# Design review: a minibinder for a PDZ domain of human Multiple PDZ domain protein

Target sequence: HIELEKGSKGLGFSILDYQDPIDPASTVIIIRSLVPGGIAEKDGRLLPGDRLMFVNDVNLENSSLEEAVEALKGAPSGTVRIGVAKP

Starting binder sequence: PPYSERAYYQIAFAIGEHMSEEEVEEMFLGDEAFRRSAKEVVAERMPNFPGREVVLAALDNEEFRRELREKMEDAVEIMFGPELAEAVRRR

In silico complex, binder last:
């Protein structure tokens, strides 16, 4: 997994949900874009298109976009553990 | 209902990824500022967005703007941080 330091500028990326082409009933949360100069971009390990698997203790597999937003907003400032799967 | 929360979030993140923090702050100064800024981004910066013309028309609807604004506050929090998000929410 990746560890990012969430501060006053947040995590620095946008997300979208995408219907899994192999399993249309499944939804995946992916990184849509990185905020220029943001923490995720400076870290360099997250890229647009990466699948977001979990944030801290919250599993995002088959999550709705709404659930993913809540998990990301709810992550406390400090070290945030992010599970990533490459496409 | 014309749009789900999912759809509003998809639109909010798409718009936000084309904006700077400064532009976001200006966008939230009032309803007319929000309408004009959102329409400019969608029209000028998102030529390949699915449903672009539908969203452009929907931005003239006050209820649509209210819902989109709420979801953009959340997107701003994730993308630019809680400090900016709180500032735009208090507005």
């Amino acid at each position: 997994h990746i560890e990012l330091e969430k501060g006053s500028k947040g995590l620095g990326f946008s997300i979208l949900d995408y219907q899994d082409p192999i399993d249309p009933a499944s939804t995946v949360i992916i990184i849509r874009s990185l905020v220029p100069g943001g923490i995720a971009e400076k870290d360099g390990r997250l890229l647009p298109g990466d699948r977001l698997m979990f944030v801290n203790d919250v599993n995002l597999e088959n999550s709705s976009l709404e659930e993913a937003v809540e998990a990301l907003k709810g992550a406390p400032s400090g070290t945030v553990r992010i599970g990533v799967a490459k496409p | 209902p014309p749009y789900s929360e999912r759809a509003y979030y998809q639109i909010a993140f798409a718009i936000g990824e084309h904006m700077s923090e400064e532009e976001v702050e200006e966008m939230f100064l009032g309803d007319e500022a929000f309408r004009r800024s959102a329409k400019e981004v969608v029209a000028e910066r998102m030529p390949n967005f699915p449903g672009r013309e539908v969203v452009l028309a929907a931005l003239d609807n006050e209820e649509f703007r209210r819902e989109l604004r709420e979801k953009m506050e959340d997107a701003v929090e994730i993308m630019f941080g809680p400090e900016l998000a709180e500032a735009v929410r208090r507005r």

All structures and binding outcomes described here were predicted by computation, and none was measured.

## 1. E5A, E70K, E77D

With E5A, E70K and E77D in place, the binder's predicted hold on the target stayed about the same. In binder helix 1, A5 still rested against target E66, without the like-charge clash that E5 had brought. In helix 5, the shorter D77 kept its contact with target K73, and binder position 70 had no steady partner before or after. Binder I78 stopped packing on K73, while binder R89 was no longer near that like charge. The starting sequence remained the working design.

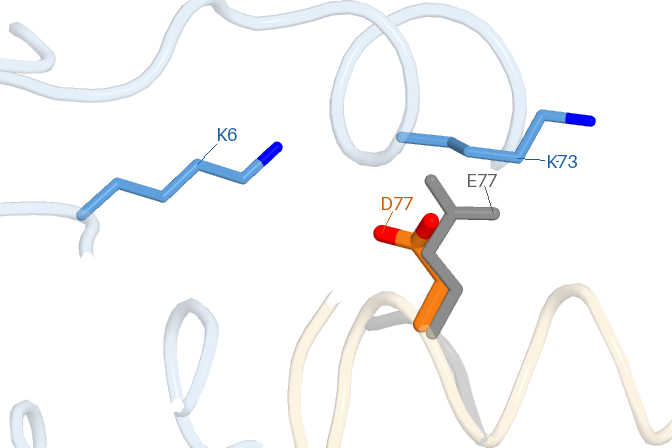
E77D is shown near target K6 and K73, with the old side chain gray, the new one orange and target residues blue. Here and below, any dashes link polar atoms that lie close in one sampled model; the text goes by what most predictions agree on, which may be fewer bonds.

## 2. E5A, Q10R, E73I

The E5A, Q10R, E73I mutant was predicted to bind more tightly than the working design. Q10, in helix 1, had made a hydrogen bond to target D17. The longer, positive R10 formed a salt bridge with D17, bonded to its backbone and lay against target L16. A5 again removed the repulsion with target E66, and binder position 73 made no steady contact in either form. Better charge matching was a plausible cause, though no edit was tested alone. This mutant became the working design.

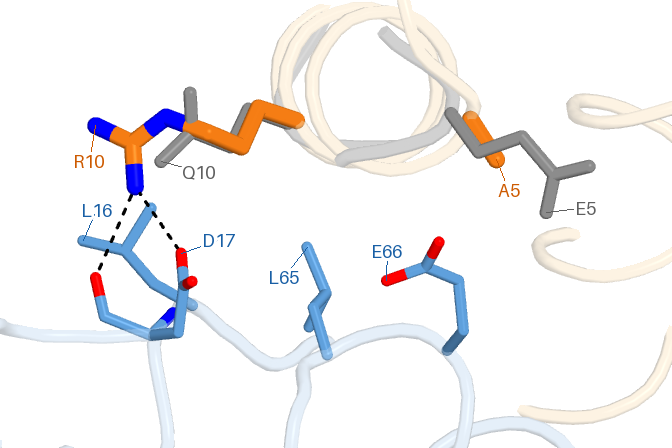
Q10R and E5A are shown with target L16, D17, L65 and E66.

## 3. E17K, F80P, P82R

E17K, F80P and P82R together lowered the predicted affinity sharply. The mutant could not be placed reliably on the target, so only the old contacts offered clues. Binder E17 had formed a salt bridge with target R32 and a hydrogen bond with S33, while binder F80 and P82 had touched target V35 and S8. Lysine would have faced a like charge, and proline may have distorted the end of helix 5. The edits were dropped.

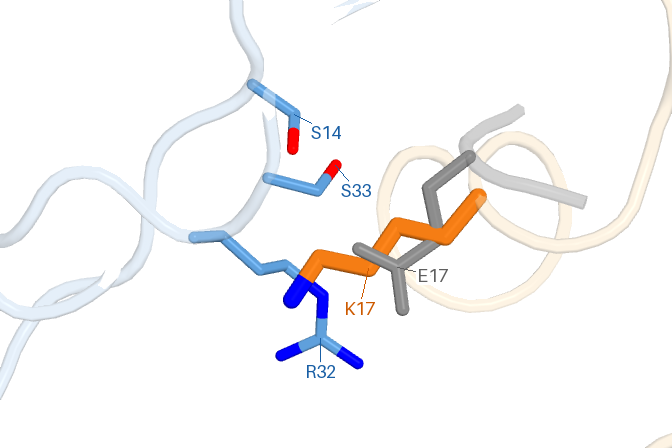
E17K is shown with target S14, R32 and S33, with the mutant laid onto the earlier design's pose.

## 4. Y9F, F13Y, D74V

The Y9F, F13Y, D74V mutant was a much weaker binder in the prediction, and was set aside. The aromatic swaps in helix 1 kept their partners: target L65, E66 and V69 for F9, and S14, I15 and V69 for Y13. In helix 5, V74 gave up the aspartate's salt bridge with target K73 and only grazed V69 and K73. That was the clearest loss, although the added hydroxyl of Y13 may also have fitted poorly against nonpolar groups.

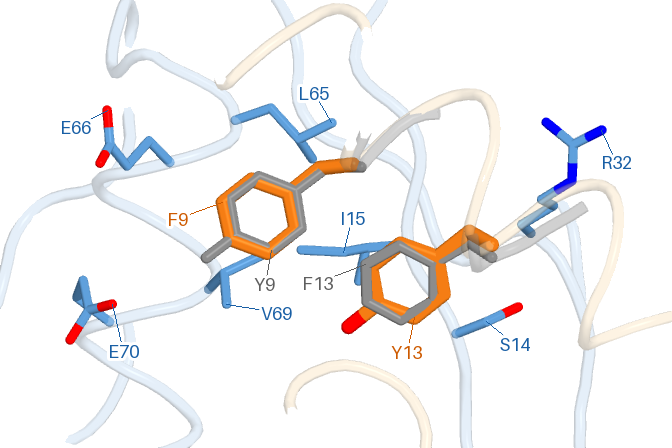
F13Y and Y9F are shown with target S14, I15, R32, L65, E66, V69 and E70.

## 5. P2L, E21A, E77D

With P2L, E21A and E77D, the binder was expected to bind more tightly, and this mutant became the working design. Binder position 2 had no steady contact either way, A21 in helix 2 gave up a salt bridge with target K9, and D77 stayed against target K73. Elsewhere, binder R6 gained a backbone hydrogen bond to target E66 and binder E17 bonded to target S14, while I78 and P82 lost their packing on target K73 and S8. The edited residues' own contacts did not explain the gain.

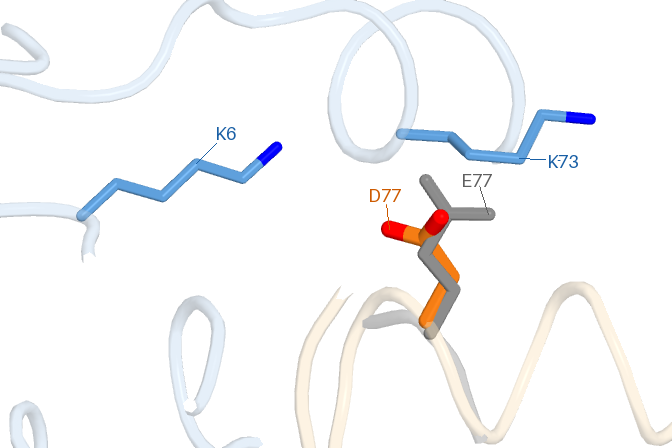
E77D is shown beside target K6 and K73.

## 6. E17Y, M79L, G81H

E17Y, M79L and G81H were likely a large setback for binding, and were not kept. Y17 only leaned on target S33, losing the glutamate's salt bridge with R32 and its hydrogen bonds to S14 and S33. L79 touched target S14 and V35, as methionine had. In the loop after helix 5, H81 packed on target K9 but lost the backbone hydrogen bond that glycine had made there. New bonds from binder D77 to target K6 and from F80 to the target G10 backbone apparently did not compensate.

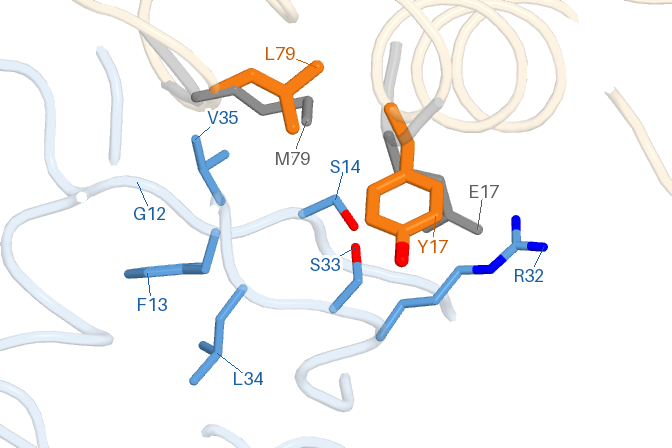
M79L and E17Y are shown with target G12, F13, S14, R32, S33, L34 and V35.

## 7. F13A, I78Q, M79F

Once F13A, I78Q and M79F were introduced, the modelled hold loosened greatly, and no dependable complex emerged. Binder F13 had covered target S14, I15 and V69. I78 had packed on target V69 and L72 while its backbone bonded to L11 and G12, and M79 had lain against S14 and V35. Removing a ring, making I78 polar and stiffening its neighbor probably disrupted this hydrophobic center. The working design stood.

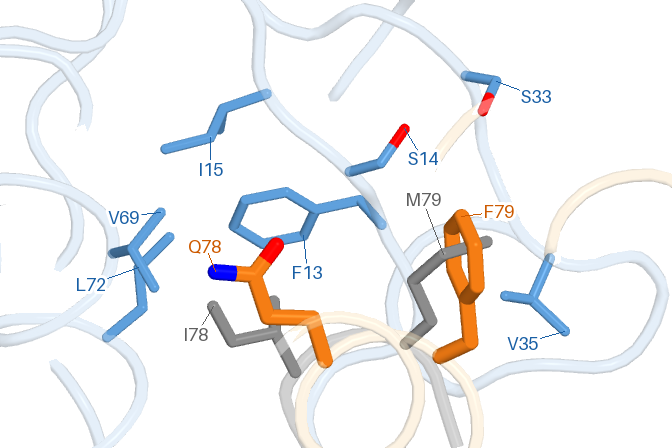
I78Q and M79F are shown with target F13, S14, I15, S33, V35, V69 and L72.

## 8. Y9K, D74A, G81N

The Y9K, D74A, G81N mutant looked far weaker than the working design in the prediction, and was discarded. Its position on the target was too uncertain to read new contacts. The edits took away the ring lying on target L65, E66 and V69, the carboxylate paired with K73, and the glycine bonded to the K9 backbone. Any of these could have mattered.

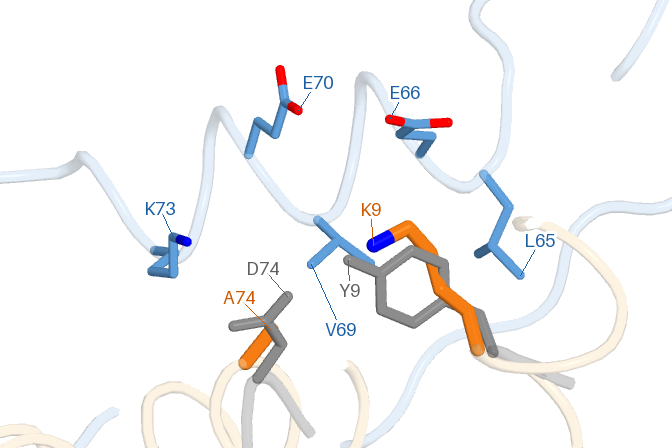
Y9K and D74A are shown with target L65, E66, V69, E70 and K73.

## 9. F13L, E17H, D74Q

F13L, E17H and D74Q cut the computed affinity by a wide margin, and none was carried forward. L13 reached only target L65, leaving the ring's former partners S14, I15 and V69. H17 still bonded to target S33 and Q74 bonded to K73, but the salt bridges with R32 and K73 were gone. Binder R10 also shifted from target L16 to L65. Neutral hydrogen bonds may have been poor substitutes for charge pairs, though the lost ring could equally have been responsible.

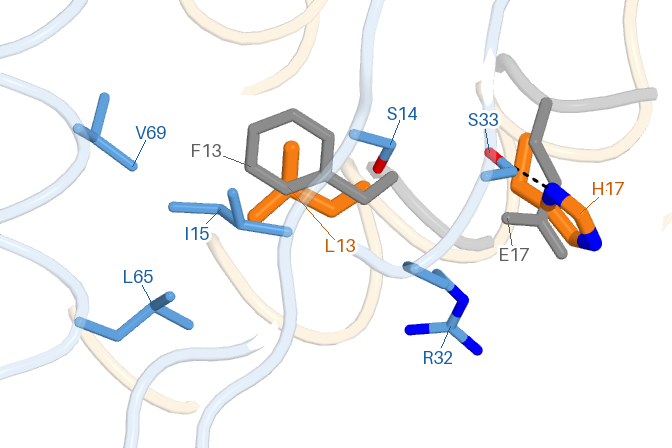
F13L and E17H are shown with target S14, I15, R32, S33, L65 and V69.

## 10. R6A, R10K, D77K

The R6A, R10K, D77K mutant was modelled as a far weaker binder and was rejected. In helix 1, A6 lost the arginine's salt bridge with target D17 and its backbone bond to E66. K10 kept a salt bridge with D17 and the packing on L16, but not the bond to the D17 backbone. K77 bonded to the backbone of target K73, yet brought positive charge to a lysine-rich area. The weakened pairing with D17 and this charge reversal were both plausible causes.

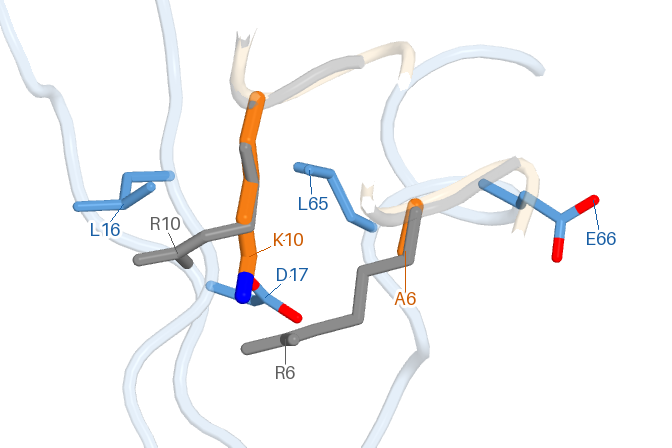
R10K and R6A are shown with target L16, D17, L65 and E66.

## 11. I78V, M79Y, P82S

With I78V, M79Y and P82S, much weaker binding was expected, so the working design was unchanged. V78 still touched target L72, but lost V69 and the backbone hydrogen bonds to L11 and G12. Y79 spread over target F13, S14, L34 and V35 and bonded to S33, while position 82 stayed marginal. Binder E17 lost its bond to target S14, and D74 left V69. The smaller valine or the bulky tyrosine may have unseated the end of helix 5, outweighing the added contacts.

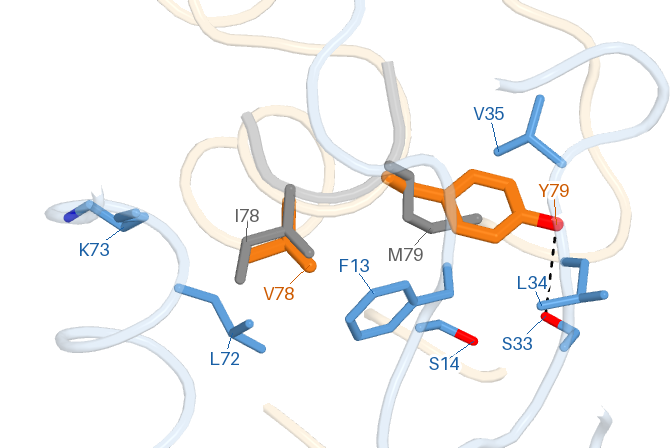
M79Y and I78V are shown with target F13, S14, S33, L34, V35, L72 and K73.

## 12. R10E, N48D, D77E

R10E, N48D and D77E were likely a wash for binding, and the working design was retained. E10 still lay against target L16 but lost both the salt bridge and the hydrogen bond to D17. E77 stayed on target K73, and loop position 48 had no steady contact. Binder R6, E17 and I78 added packing on target L65, S14 and K73, respectively, while E17 lost its bond to S33. The tolerated charge reversal suggested that the R10 salt bridge was dispensable, perhaps because R6 still paired with D17.

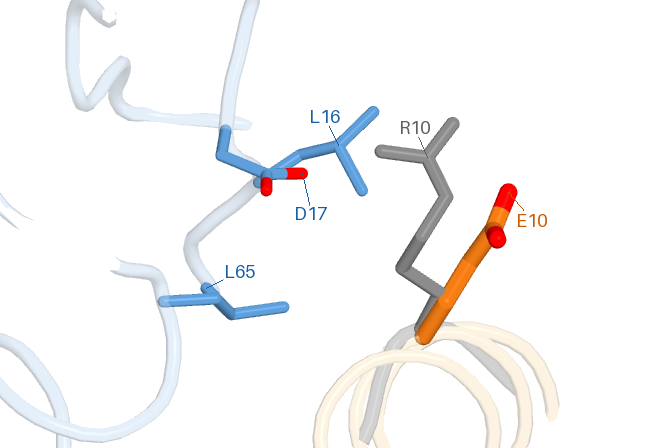
R10E is shown with target L16, D17 and L65.

## 13. R6N, F13R, E17N

Given R6N, F13R and E17N, the predicted grip slackened severely, and the edits were dropped. N6 bonded to the target E66 backbone and touched L65, but no longer paired with D17. R13 bonded to target S14, left I15 and V69, and put its charge next to target R32. N17 kept only the bond to S33, so it no longer offset that arginine. Helix 1 thus seemed to have lost both hydrophobic fit and charge matching.

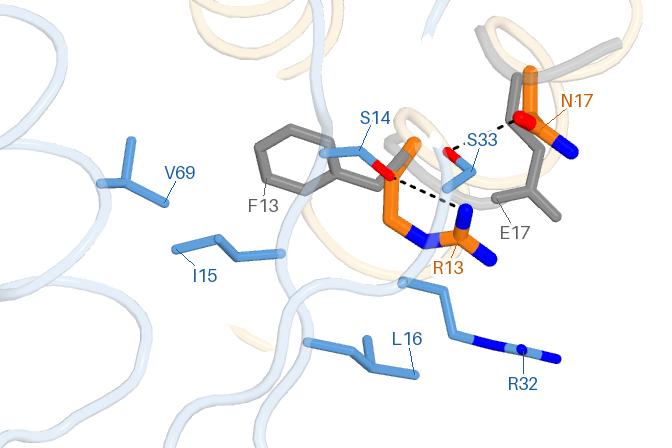
F13R and E17N are shown with target S14, I15, L16, R32, S33 and V69.

## 14. F13V, M79S, G81Q

The F13V, M79S, G81Q mutant was computed to bind far less tightly and was not adopted. V13 touched only target L16. S79 lost the packing on target S14 and V35; its backbone bonded to G12, while the I78 bond to G12 disappeared. Q81 only brushed target S8, K9 and G10, without glycine's backbone bond. Binder A5 and Y9 also came off target E66. The smaller side chains probably left the groove underfilled.

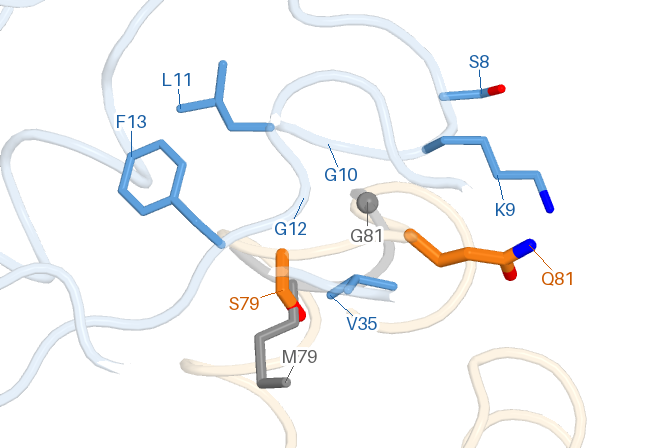
M79S and G81Q are shown with target S8, K9, G10, L11, G12, F13 and V35.

## 15. I78A, G81E, E83S

I78A, G81E and E83S brought the predicted affinity down steeply, and were left behind. Like valine before it, A78 retained target L72 but lost V69 and the backbone bonds to L11 and G12. E81 lost the backbone bond to target K9 and formed no salt bridge in return. In helix 6, S83 gave up only a faint contact with target S8. The full isoleucine side chain may have helped hold the binder's backbone against the target loop.

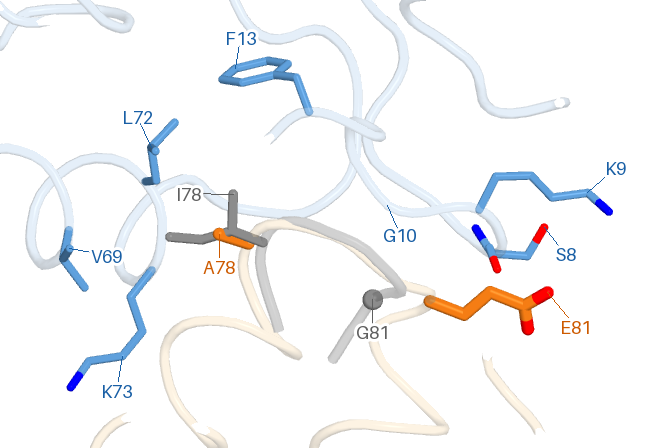
I78A and G81E are shown with target S8, K9, G10, F13, V69, L72 and K73.

## 16. M79K, G81L, E83D

The M79K, G81L, E83D mutant was a much poorer binder by prediction, and was not kept. K79 preserved the packing on target S14 and V35 and added a backbone bond to G12, but placed a charge by a nonpolar patch. L81 lost the backbone bond to target K9, and D83 had no steady contact. Binder E17 lost its salt bridge with target R32, and R10 left L16. The repeated loss of the K9 bond suggested that this turn needed glycine's backbone freedom.

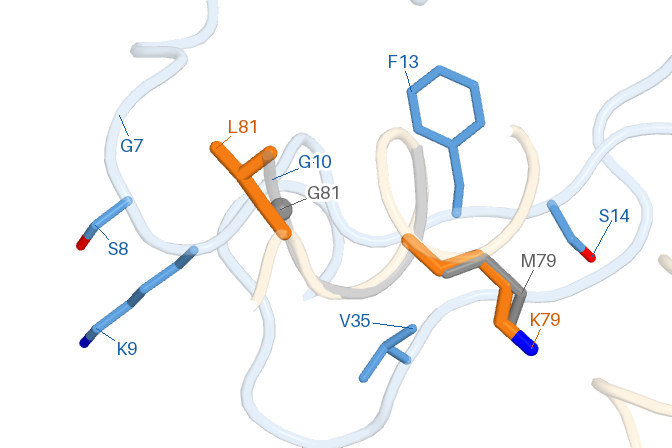
M79K and G81L are shown with target G7, S8, K9, G10, F13, S14 and V35.

## 17. P1S, V41I, N48G

With P1S, V41I and N48G, tighter binding was expected, and this mutant became the working design. Binder positions 1 and 48 lay in loops and position 41 in helix 3, and none touched the target steadily before or after. Binder E17 gained packing on target S14 but lost its bond to S33, and I78 regained target K73. These small shifts did not clearly explain the gain, which may have come indirectly through the binder's fold.

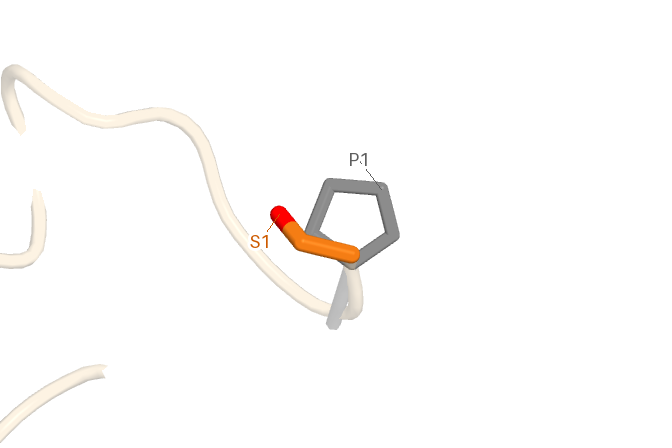
P1S is shown, with no target residue close enough to be drawn.

## The final design and what the target favors

The best design came from mutant 17 and carried P1S, P2L, E5A, Q10R, E21A, V41I, N48G, E73I and E77D. It was predicted to bind far better than the start, and its interface was modelled with confidence.

Final binder sequence: SLYSARAYYRIAFAIGEHMSAEEVEEMFLGDEAFRRSAKEIVAERMPGFPGREVVLAALDNEEFRRELREKMIDAVDIMFGPELAEAVRRR

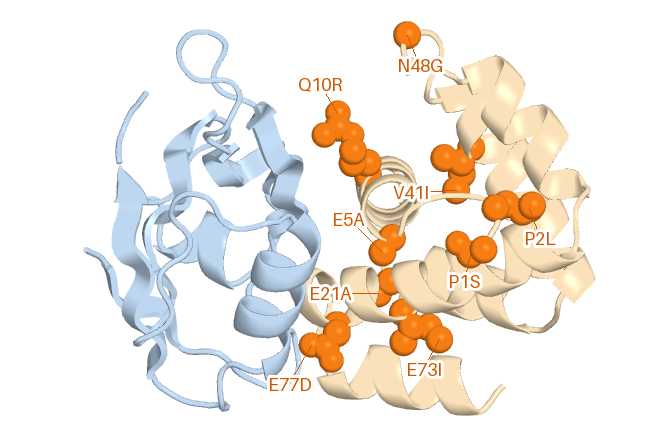
The whole final complex is shown with the target pale blue, the binder pale orange and the side chains that differ from the start as orange spheres.

Because edits always came in groups, the preferences at single positions were inferences. The predictions favored a hydrophobic center built from binder helices 1 and 5. It had an aromatic ring at position 9 over target L65, E66 and V69, and phenylalanine at 13 against S14, I15 and V69. Isoleucine at 78 sat on target V69 and L72, with its backbone bonded to L11 and G12. Flexible, nonpolar M79 and aromatic F80 covered target V35, and glycine at 81 allowed the backbone bond to K9.

Around that center, the predictions favored matched charges: binder R6 with target D17, binder E17 with target R32, and binder D74 with target K73. Arginine at 10 and alanine at 5 arrived with a predicted gain, although position 10 also tolerated glutamate. Position 77 accepted either acidic residue, and the salt bridge from position 21 was expendable.

The predictions argued against shrinking or adding polarity to binder F13 or I78, replacing M79 or G81, removing the charges at 6, 17 or 74, and putting positive residues beside target R32 or K73. The predicted gains all came from mutants that left this center and those charge pairs in place and edited the rim or positions away from the interface.